The target is a TolC family protein, with the sequence: MLGSLSAPIFDAGKLASAEEVARLELRQAEAQYLSDVFEAYKEVENAISEELSLEKRFESTKYAAENAKIAADLSFQQYQRGLVEYTTVLESQTRYYDAEVSAIKIQSQLAANRIKLHLALGGDFAQAKTDVEEAR

The starting binder has the sequence: DLEKLQAKLEKYIAQYNGYMSAYFATGDEDDFAKAIDKLNKIEDTNDKIPKAADDLEDDDDDDDDD

Backbone model:
Amino acid sequence: MLGSLSAPIFDAGKLASAEEVARLELRQAEAQYLSDVFEAYKEVENAISEELSLEKRFESTKYAAENAKIAADLSFQQYQRGLVEYTTVLESQTRYYDAEVSAIKIQSQLAANRIKLHLALGGDFAQAKTDVEEAR
Amino acid sequence: DLEKLQAKLEKYIAQYNGYMSAYFATGDEDDFAKAIDKLNKIEDTNDKIPKAADDLEDDDDDDDDD
């Protein structure tokens, strides 16, 4: 008897398993490549979306600061006429300064996000111009 | 002193605006960094104004006829 070598069963199962593993690894590499490409595209799209969001927030907070300044000036005029207490003037001035500081913070975030967008594009200025123009 | 804090806040805002305008015009990152430094001072000064307003109210009662 040549000895019962069940190794062919293990070898046949190993070859089929190794072939399946190689095929799965190739599909994994393809999926990873596509994921990397989509992640790069998403990073650019996220920065453009953030730019538009920050621009709207800046416009909104700047408008709020302008209105708060008008209200503070009005409150001071009313105080000069004895119509309101000085604490009313201080409250309106505080609201104005808080709104102005908020607008300044958003402006600084706009500047920082534009730096991030340039870095994410790797210096592809023509592509960035096209995306900004379409997002308008 | 409330008036001094408000004057300081207005000064820091003007300095911030100057540095940020220079950054947008030239792209010099030193100007952006200076603008952020002024933003930090703006926030610190603005946080103190409500407390100074409370102290001013107390000082008016205590300081008497000046």
């Amino acid at each position: 008897m040549l000895g019962s070598l069940s190794a062919p069963i293990f070898d046949a199962g190993k070859l089929a398993s190794a072939e399946e593993v190689a095929r799965l690894e190739l599909r994994q590499a393809e999926a990873q490549y596509l994921s990397d490409v989509f992640e790069a595209y998403k990073e650019v799209e996220n920065a453009i979306s953030e730019e538009l969001s920050l621009e709207k927030r800046f416009e909104s907070t700047k408008y709020a600061a302008e209105n708060a300044k008008i209200a503070a000036d009005l409150s001071f005029q009313q105080y000069q006429r004895g119509l309101v207490e000085y604490t009313t003037v201080l409250e309106s001035q505080t609201r104005y300064y808080d709104a102005e500081v908020s607008a300044i913070k958003i402006q600084s975030q706009l500047a920082a996000n534009r730096i991030k967008l340039h870095l994410a594009l790797g210096g592809d200025f023509a592509q960035a111009k096209t995306d900004v123009e379409e997002a308008r | 002193d409330l008036e001094k804090l408000q004057a300081k806040l207005e000064k820091y805002i003007a300095q911030y605006n100057g540095y940020m305008s220079a950054y947008f015009a030239t792209g010099d990152e030193d100007d952006f960094a200076k603008a952020i430094d002024k933003l930090n001072k703006i926030e610190d000064t603005n946080d103190k104004i409500p407390k100074a307003a409370d102290d001013l109210e107390d000082d008016d009662d205590d300081d008497d006829d000046d």

All structures and effects on binding described here are computed, and none has been measured.

The first design mutates binder phenylalanine 24 to leucine and asparagine 46 to lysine. Predicted binding is essentially unchanged, so the starting binder remains the reference, the best design so far and the basis for further mutations. Lys46 replaces a hydrogen bond to target Asp98 with a salt bridge, while the smaller Leu24 loses target Ala111 and only grazes Gln107. A gain and a loss may cancel.

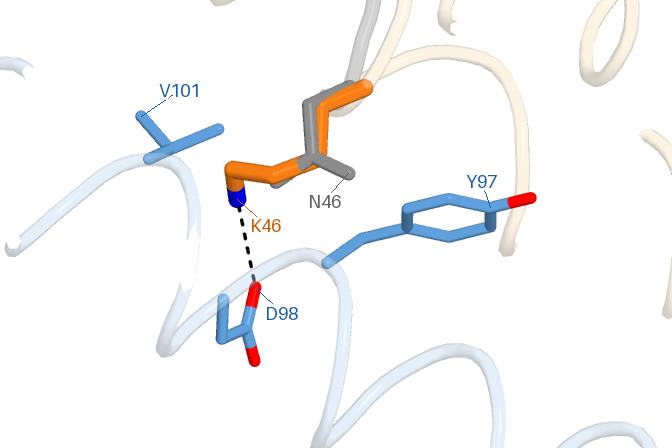
Asparagine 46 to lysine, with the old side chain gray, the new one orange, and target Tyr97, Asp98 and Val101 blue. These views use one predicted model apiece and draw its polar contacts as dashes; the discussion ignores those that don't recur across predictions.

Mutating leucine 2 to isoleucine, glutamate 10 to glutamine and phenylalanine 32 to isoleucine gives a poorer predicted binder. Positions 2 and 10 keep their partners, but Ile32 trades target Ala111 and Ala112 for Ile115, and binder Phe24 also loses Ala111. Uncovering these alanines is a plausible cause.

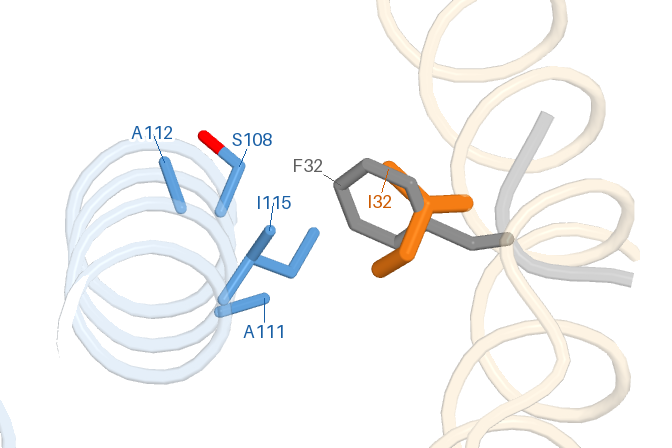
Phenylalanine 32 to isoleucine, beside target Ala111, Ala112 and Ile115.

With glutamine 6 to phenylalanine, tyrosine 16 to leucine and leucine 39 to isoleucine, the modelled interface deteriorates sharply. The binder can no longer be placed reliably. In the reference, Gln6 hydrogen-bonds to target Gln93, and Tyr16 to target Gln107 and the backbone of Ile104. Neither replacement side chain can make such bonds.

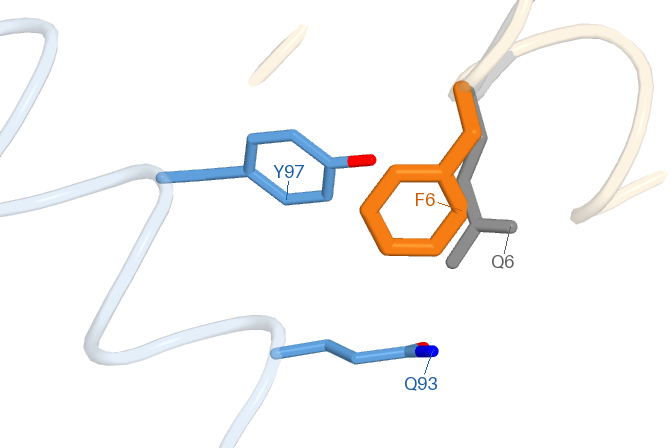
Glutamine 6 to phenylalanine, overlaid on the reference pose near target Gln93 and Tyr97.

Pairing isoleucine 13 to valine with tyrosine 16 to leucine is expected to reduce affinity greatly. Again no dependable complex emerges. Both mutations shrink first-helix side chains that lie against target Ile104. The recurrence of Leu16 suggests that the tyrosine matters, although it is never mutated alone.

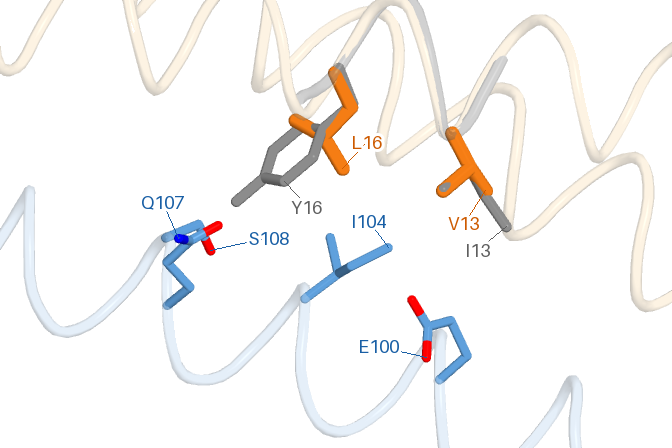
Tyrosine 16 to leucine and isoleucine 13 to valine, overlaid on the reference pose near target Ile104 and Gln107.

A design carrying methionine 20 to lysine, isoleucine 36 to threonine and asparagine 46 to leucine is a far poorer predicted binder. Its placement is uncertain, but the reference suggests possible costs: Lys20 would bring a charge to the nonpolar target Ala111, and Leu46 cannot hydrogen-bond to target Asp98.

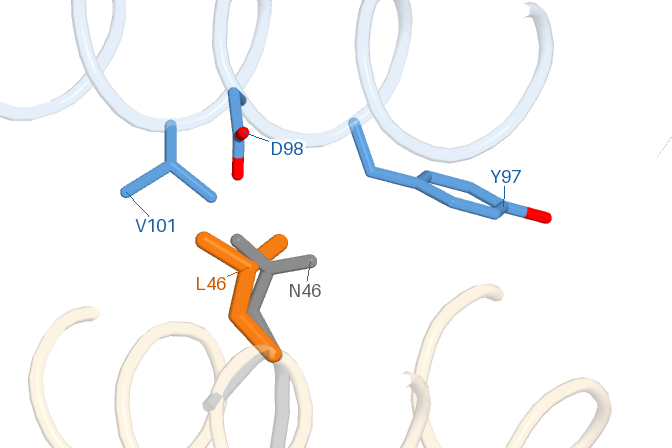
Asparagine 46 to leucine, overlaid on the reference pose near target Asp98 and Val101.

Isoleucine 13 to methionine with glutamate 43 to valine leaves expected affinity about the same, and neither is kept. Met13 retains target Ile104 and reaches Glu100, whereas Val43 gives up the salt bridge to target Lys105. That bridge is either dispensable here or offset by the methionine.

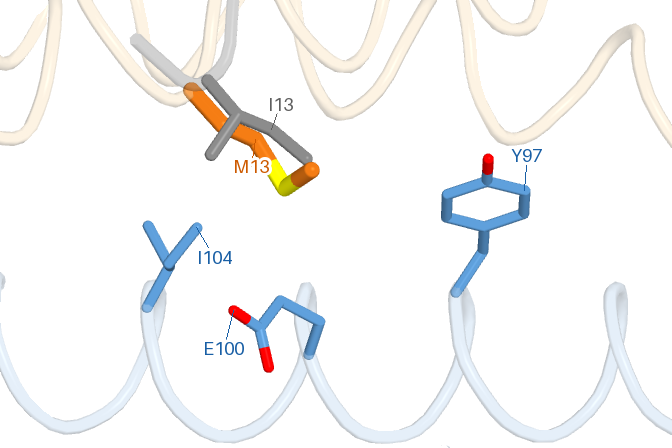
Isoleucine 13 to methionine, beside target Glu100 and Ile104.

When asparagine 46 to lysine accompanies glutamate 57 to methionine, the modelled interface improves, and this design becomes the reference. On the second helix, Lys46 pairs its charge with target Asp98 and lays its long chain against Tyr97 and Val101. Met57 rests on target Thr87 and Leu90, where glutamate only brushed Thr87. Since Lys46 brought no net gain earlier, either Met57 supplies the benefit or Leu24 masked it in that design.

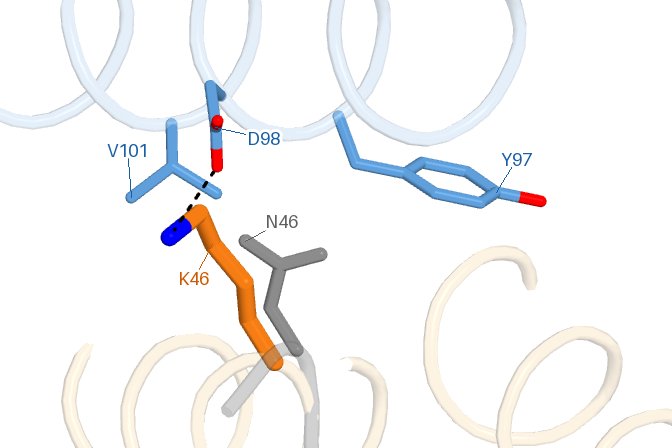
Asparagine 46 to lysine, among target Tyr97, Asp98 and Val101.

Combining phenylalanine 24 to leucine, phenylalanine 32 to leucine and isoleucine 49 to valine is expected to give a much weaker binder. Leu24 largely withdraws from target Gln107, Ala111 and Arg114, Leu32 loses target Ala112 and Ile115, and Val49 falls short of target Tyr97. All remain hydrophobic, so the problem is probably lost size and shape.

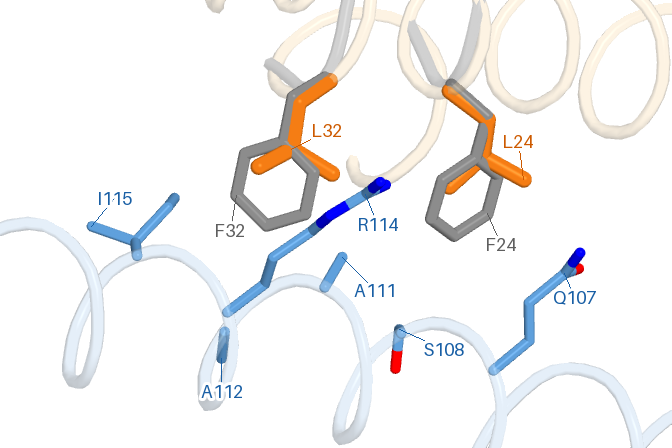
Phenylalanines 24 and 32 to leucine, near target Gln107, Ala111, Ala112, Arg114 and Ile115.

Leucine 2 to lysine with glutamate 43 to leucine also makes a far poorer predicted binder. Lys2 lies against the nonpolar target Leu90, and Leu43 touches target Lys105 without pairing with its charge. Binder Ile49 and Leu56 lose target Tyr97 and Tyr86, respectively. Because valine was tolerated at position 43, the missing salt bridge alone is an unlikely explanation.

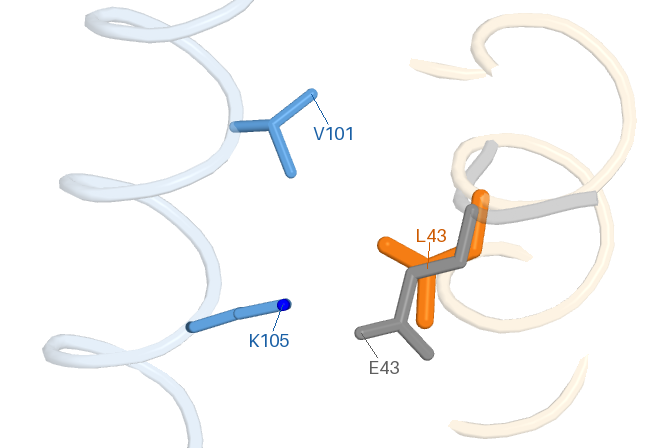
Glutamate 43 to leucine, beside target Val101 and Lys105.

After isoleucine 36 to leucine and glutamate 43 to aspartate, the modelled interface is about as good as before, and the reference stands. The shorter acid still reaches target Lys105, and position 36 stays in marginal contact with target Ser108.

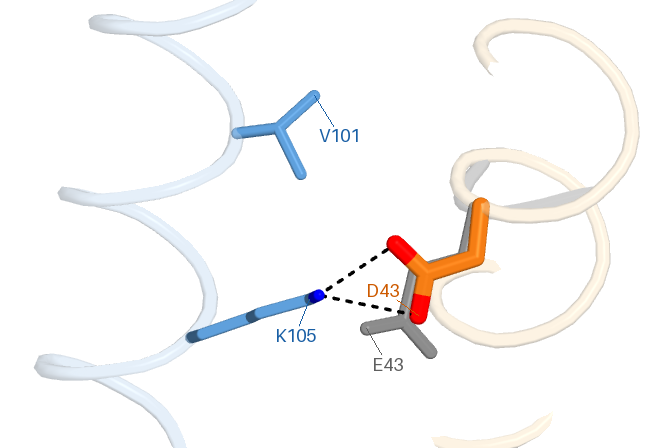
Glutamate 43 to aspartate, beside target Val101 and Lys105.

The single mutation of glutamate 10 to aspartate is expected to enhance affinity and is carried forward. Asp10 keeps the hydrogen bond to target Tyr97 and now also nestles against that residue. Binder Ile13 gains contact with target Tyr97 and Glu100, although binder Ile49 loses Tyr97. The shorter side chain may let the first helix settle closer while preserving the polar interaction.

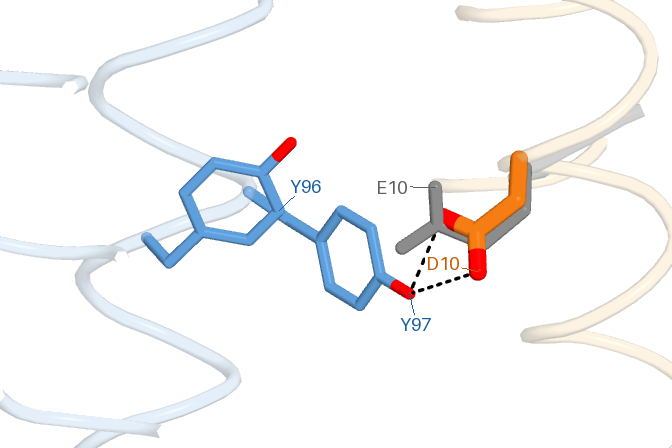
Glutamate 10 to aspartate, near target Tyr96 and Tyr97.

Adding asparagine 17 to histidine, tyrosine 23 to phenylalanine and aspartate 64 to histidine yields a better predicted binder, which becomes the reference. Whereas Asn17 hardly reached target Glu100, His17 hydrogen-bonds to it and leans on Ile104, a dual role suited to a polar ring. Phe23 keeps target Ala111 and Ile115, and His64, in the binder's tail, makes no lasting contact. Elsewhere, binder Phe24, Glu29 and Ile49 gain target Leu110, Ile115 and Tyr97, respectively. His17 is the likeliest contributor, but its effect is not isolated.

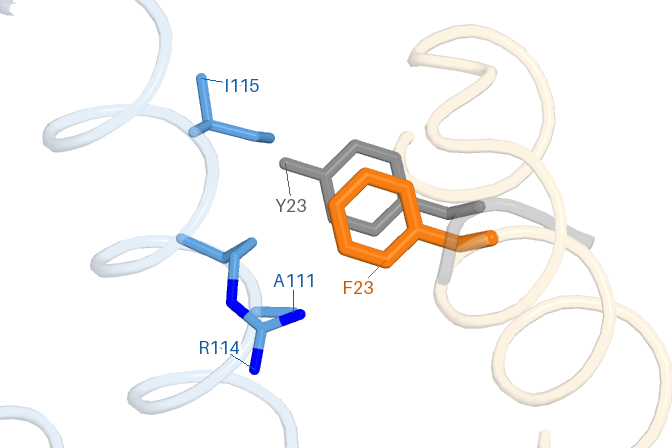
Tyrosine 23 to phenylalanine, near target Ala111, Arg114 and Ile115.

With leucine 9 to arginine, phenylalanine 32 to leucine and aspartate 62 to leucine, the modelled interface deteriorates severely. Arg9 still meets target Tyr97 but introduces a charge, Leu32 loses target Ala112, and Leu62 stays off the interface. Binder Lys46 also abandons target Tyr97 and Asp98 and sits near the like charge of Lys105. Both electrostatics and packing may therefore contribute.

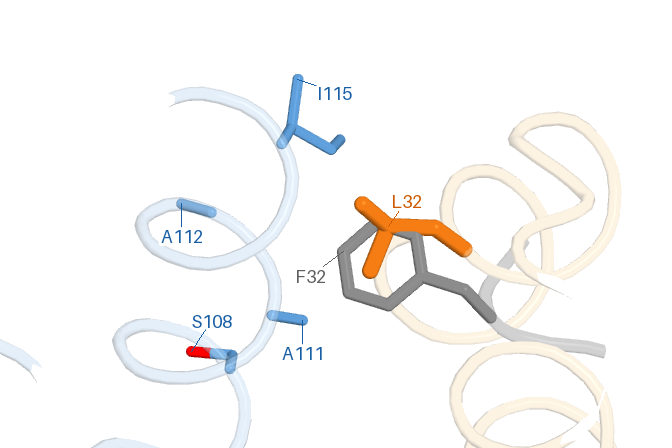
Phenylalanine 32 to leucine, beside target Ala111, Ala112 and Ile115.

Glutamate 29 to leucine alone has little effect on predicted affinity and is not retained. Either side chain contacts target Ile115, so a more hydrophobic residue seems to offer no advantage here.

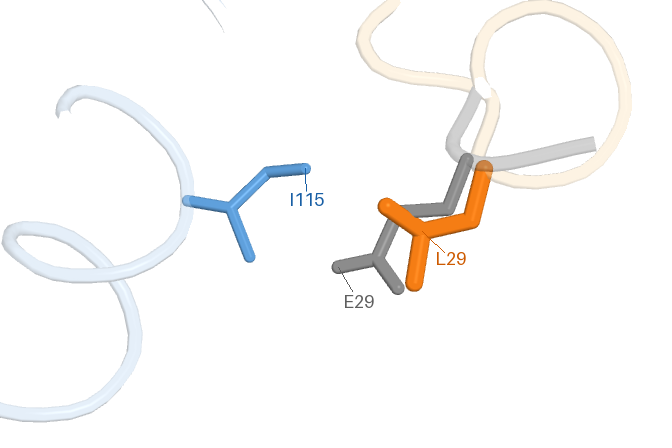
Glutamate 29 to leucine, beside target Ile115.

The design with leucine 9 to proline, glutamate 43 to leucine and lysine 46 to phenylalanine is expected to be a much weaker binder. No trustworthy binding arrangement is found. Proline probably disrupts the first helix near target Tyr97, while the other mutations remove the charges that paired with target Lys105 and Asp98.

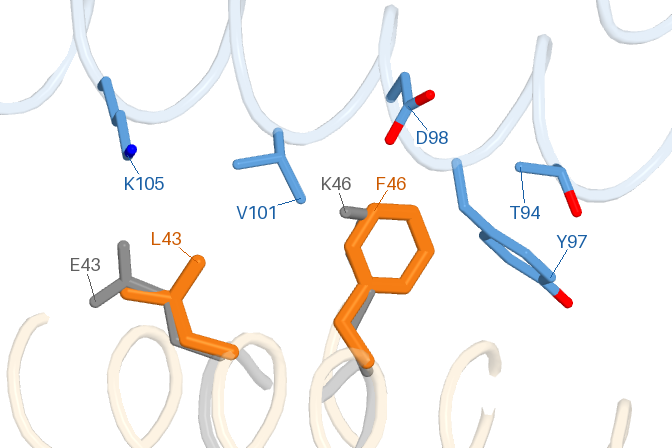
Lysine 46 to phenylalanine and glutamate 43 to leucine, overlaid on the reference pose near target Tyr97, Asp98, Val101 and Lys105.

Mutating glutamate 43 to aspartate, histidine 64 to tyrosine and aspartate 65 to glutamate produces a comparable predicted binder, leaving the reference in place. Aspartate again preserves the salt bridge to target Lys105, and neither tail residue engages the target steadily.

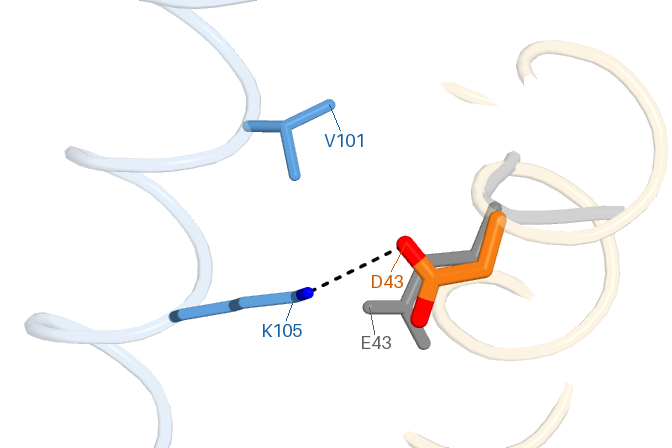
Glutamate 43 to aspartate, with target Val101 and Lys105.

Alanine 53 to leucine leaves expected affinity much as it is, and is not adopted. Leu53 reaches target Leu90, but binder Ile49 and Leu56 lose target Tyr97 and Tyr86. The added bulk appears to gain contact at its neighbours' expense.

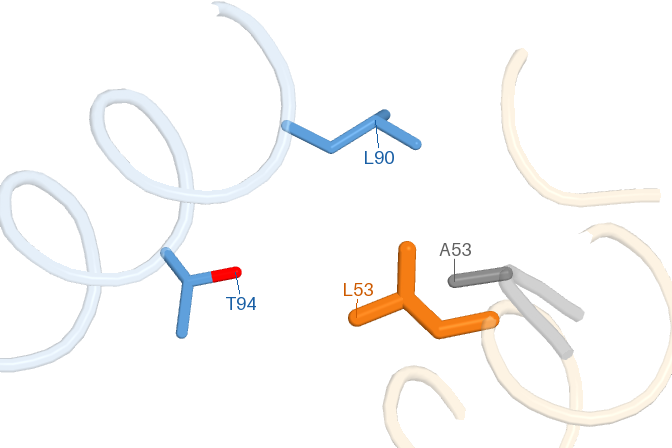
Alanine 53 to leucine, near target Leu90 and Thr94.

The best design overall carries glutamate 10 to aspartate, asparagine 17 to histidine, tyrosine 23 to phenylalanine, asparagine 46 to lysine, glutamate 57 to methionine and aspartate 64 to histidine. It is a far better predicted binder than the starting design, and its interface is modelled with confidence. Its sequence is: DLEKLQAKLDKYIAQYHGYMSAFFATGDEDDFAKAIDKLNKIEDTKDKIPKAADDLMDDDDDDHDD

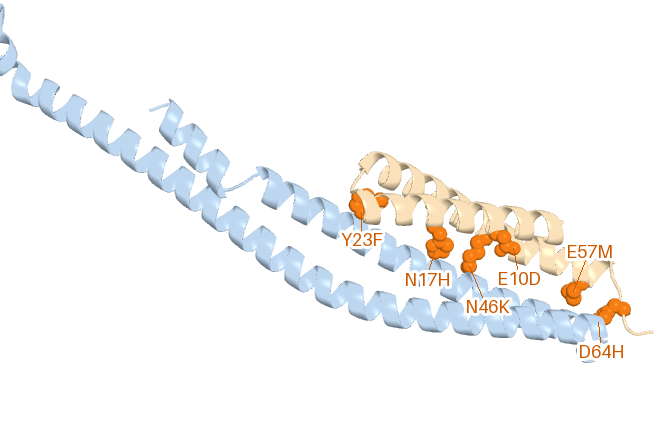
The final complex, with the target pale blue, the binder pale orange, and side chains that differ from the start as orange spheres.

Against this target, the predictions favor a pair of helices that cover its nonpolar surface and match the polar groups alongside. On the binder's first helix, this means hydrophobic Leu9 and Ile13 and a short hydrogen-bonding Asp10 around target Tyr97, with Gln6, Tyr16 and His17 bonding to target Gln93, Gln107 and Glu100, respectively. The target's patch from Ala111 to Ile115 is best served by large nonpolar side chains at binder positions 20, 23, 24 and 32. On the second helix, the predictions favor lysine at 46 opposite target Asp98 and methionine at 57 near target Thr87, and accept either acid at 43 opposite target Lys105.

They disfavor designs that replace binder Tyr16 or Phe32 with smaller aliphatic residues, put positive charges at hydrophobic positions 2, 9 or 20, or place proline in the first helix, while leucine at 29 or 53 adds nothing evident. Of the retained mutations, only Asp10 shows its predicted benefit in isolation. The case for the others, and for each change to avoid, is inferred from mutations made together.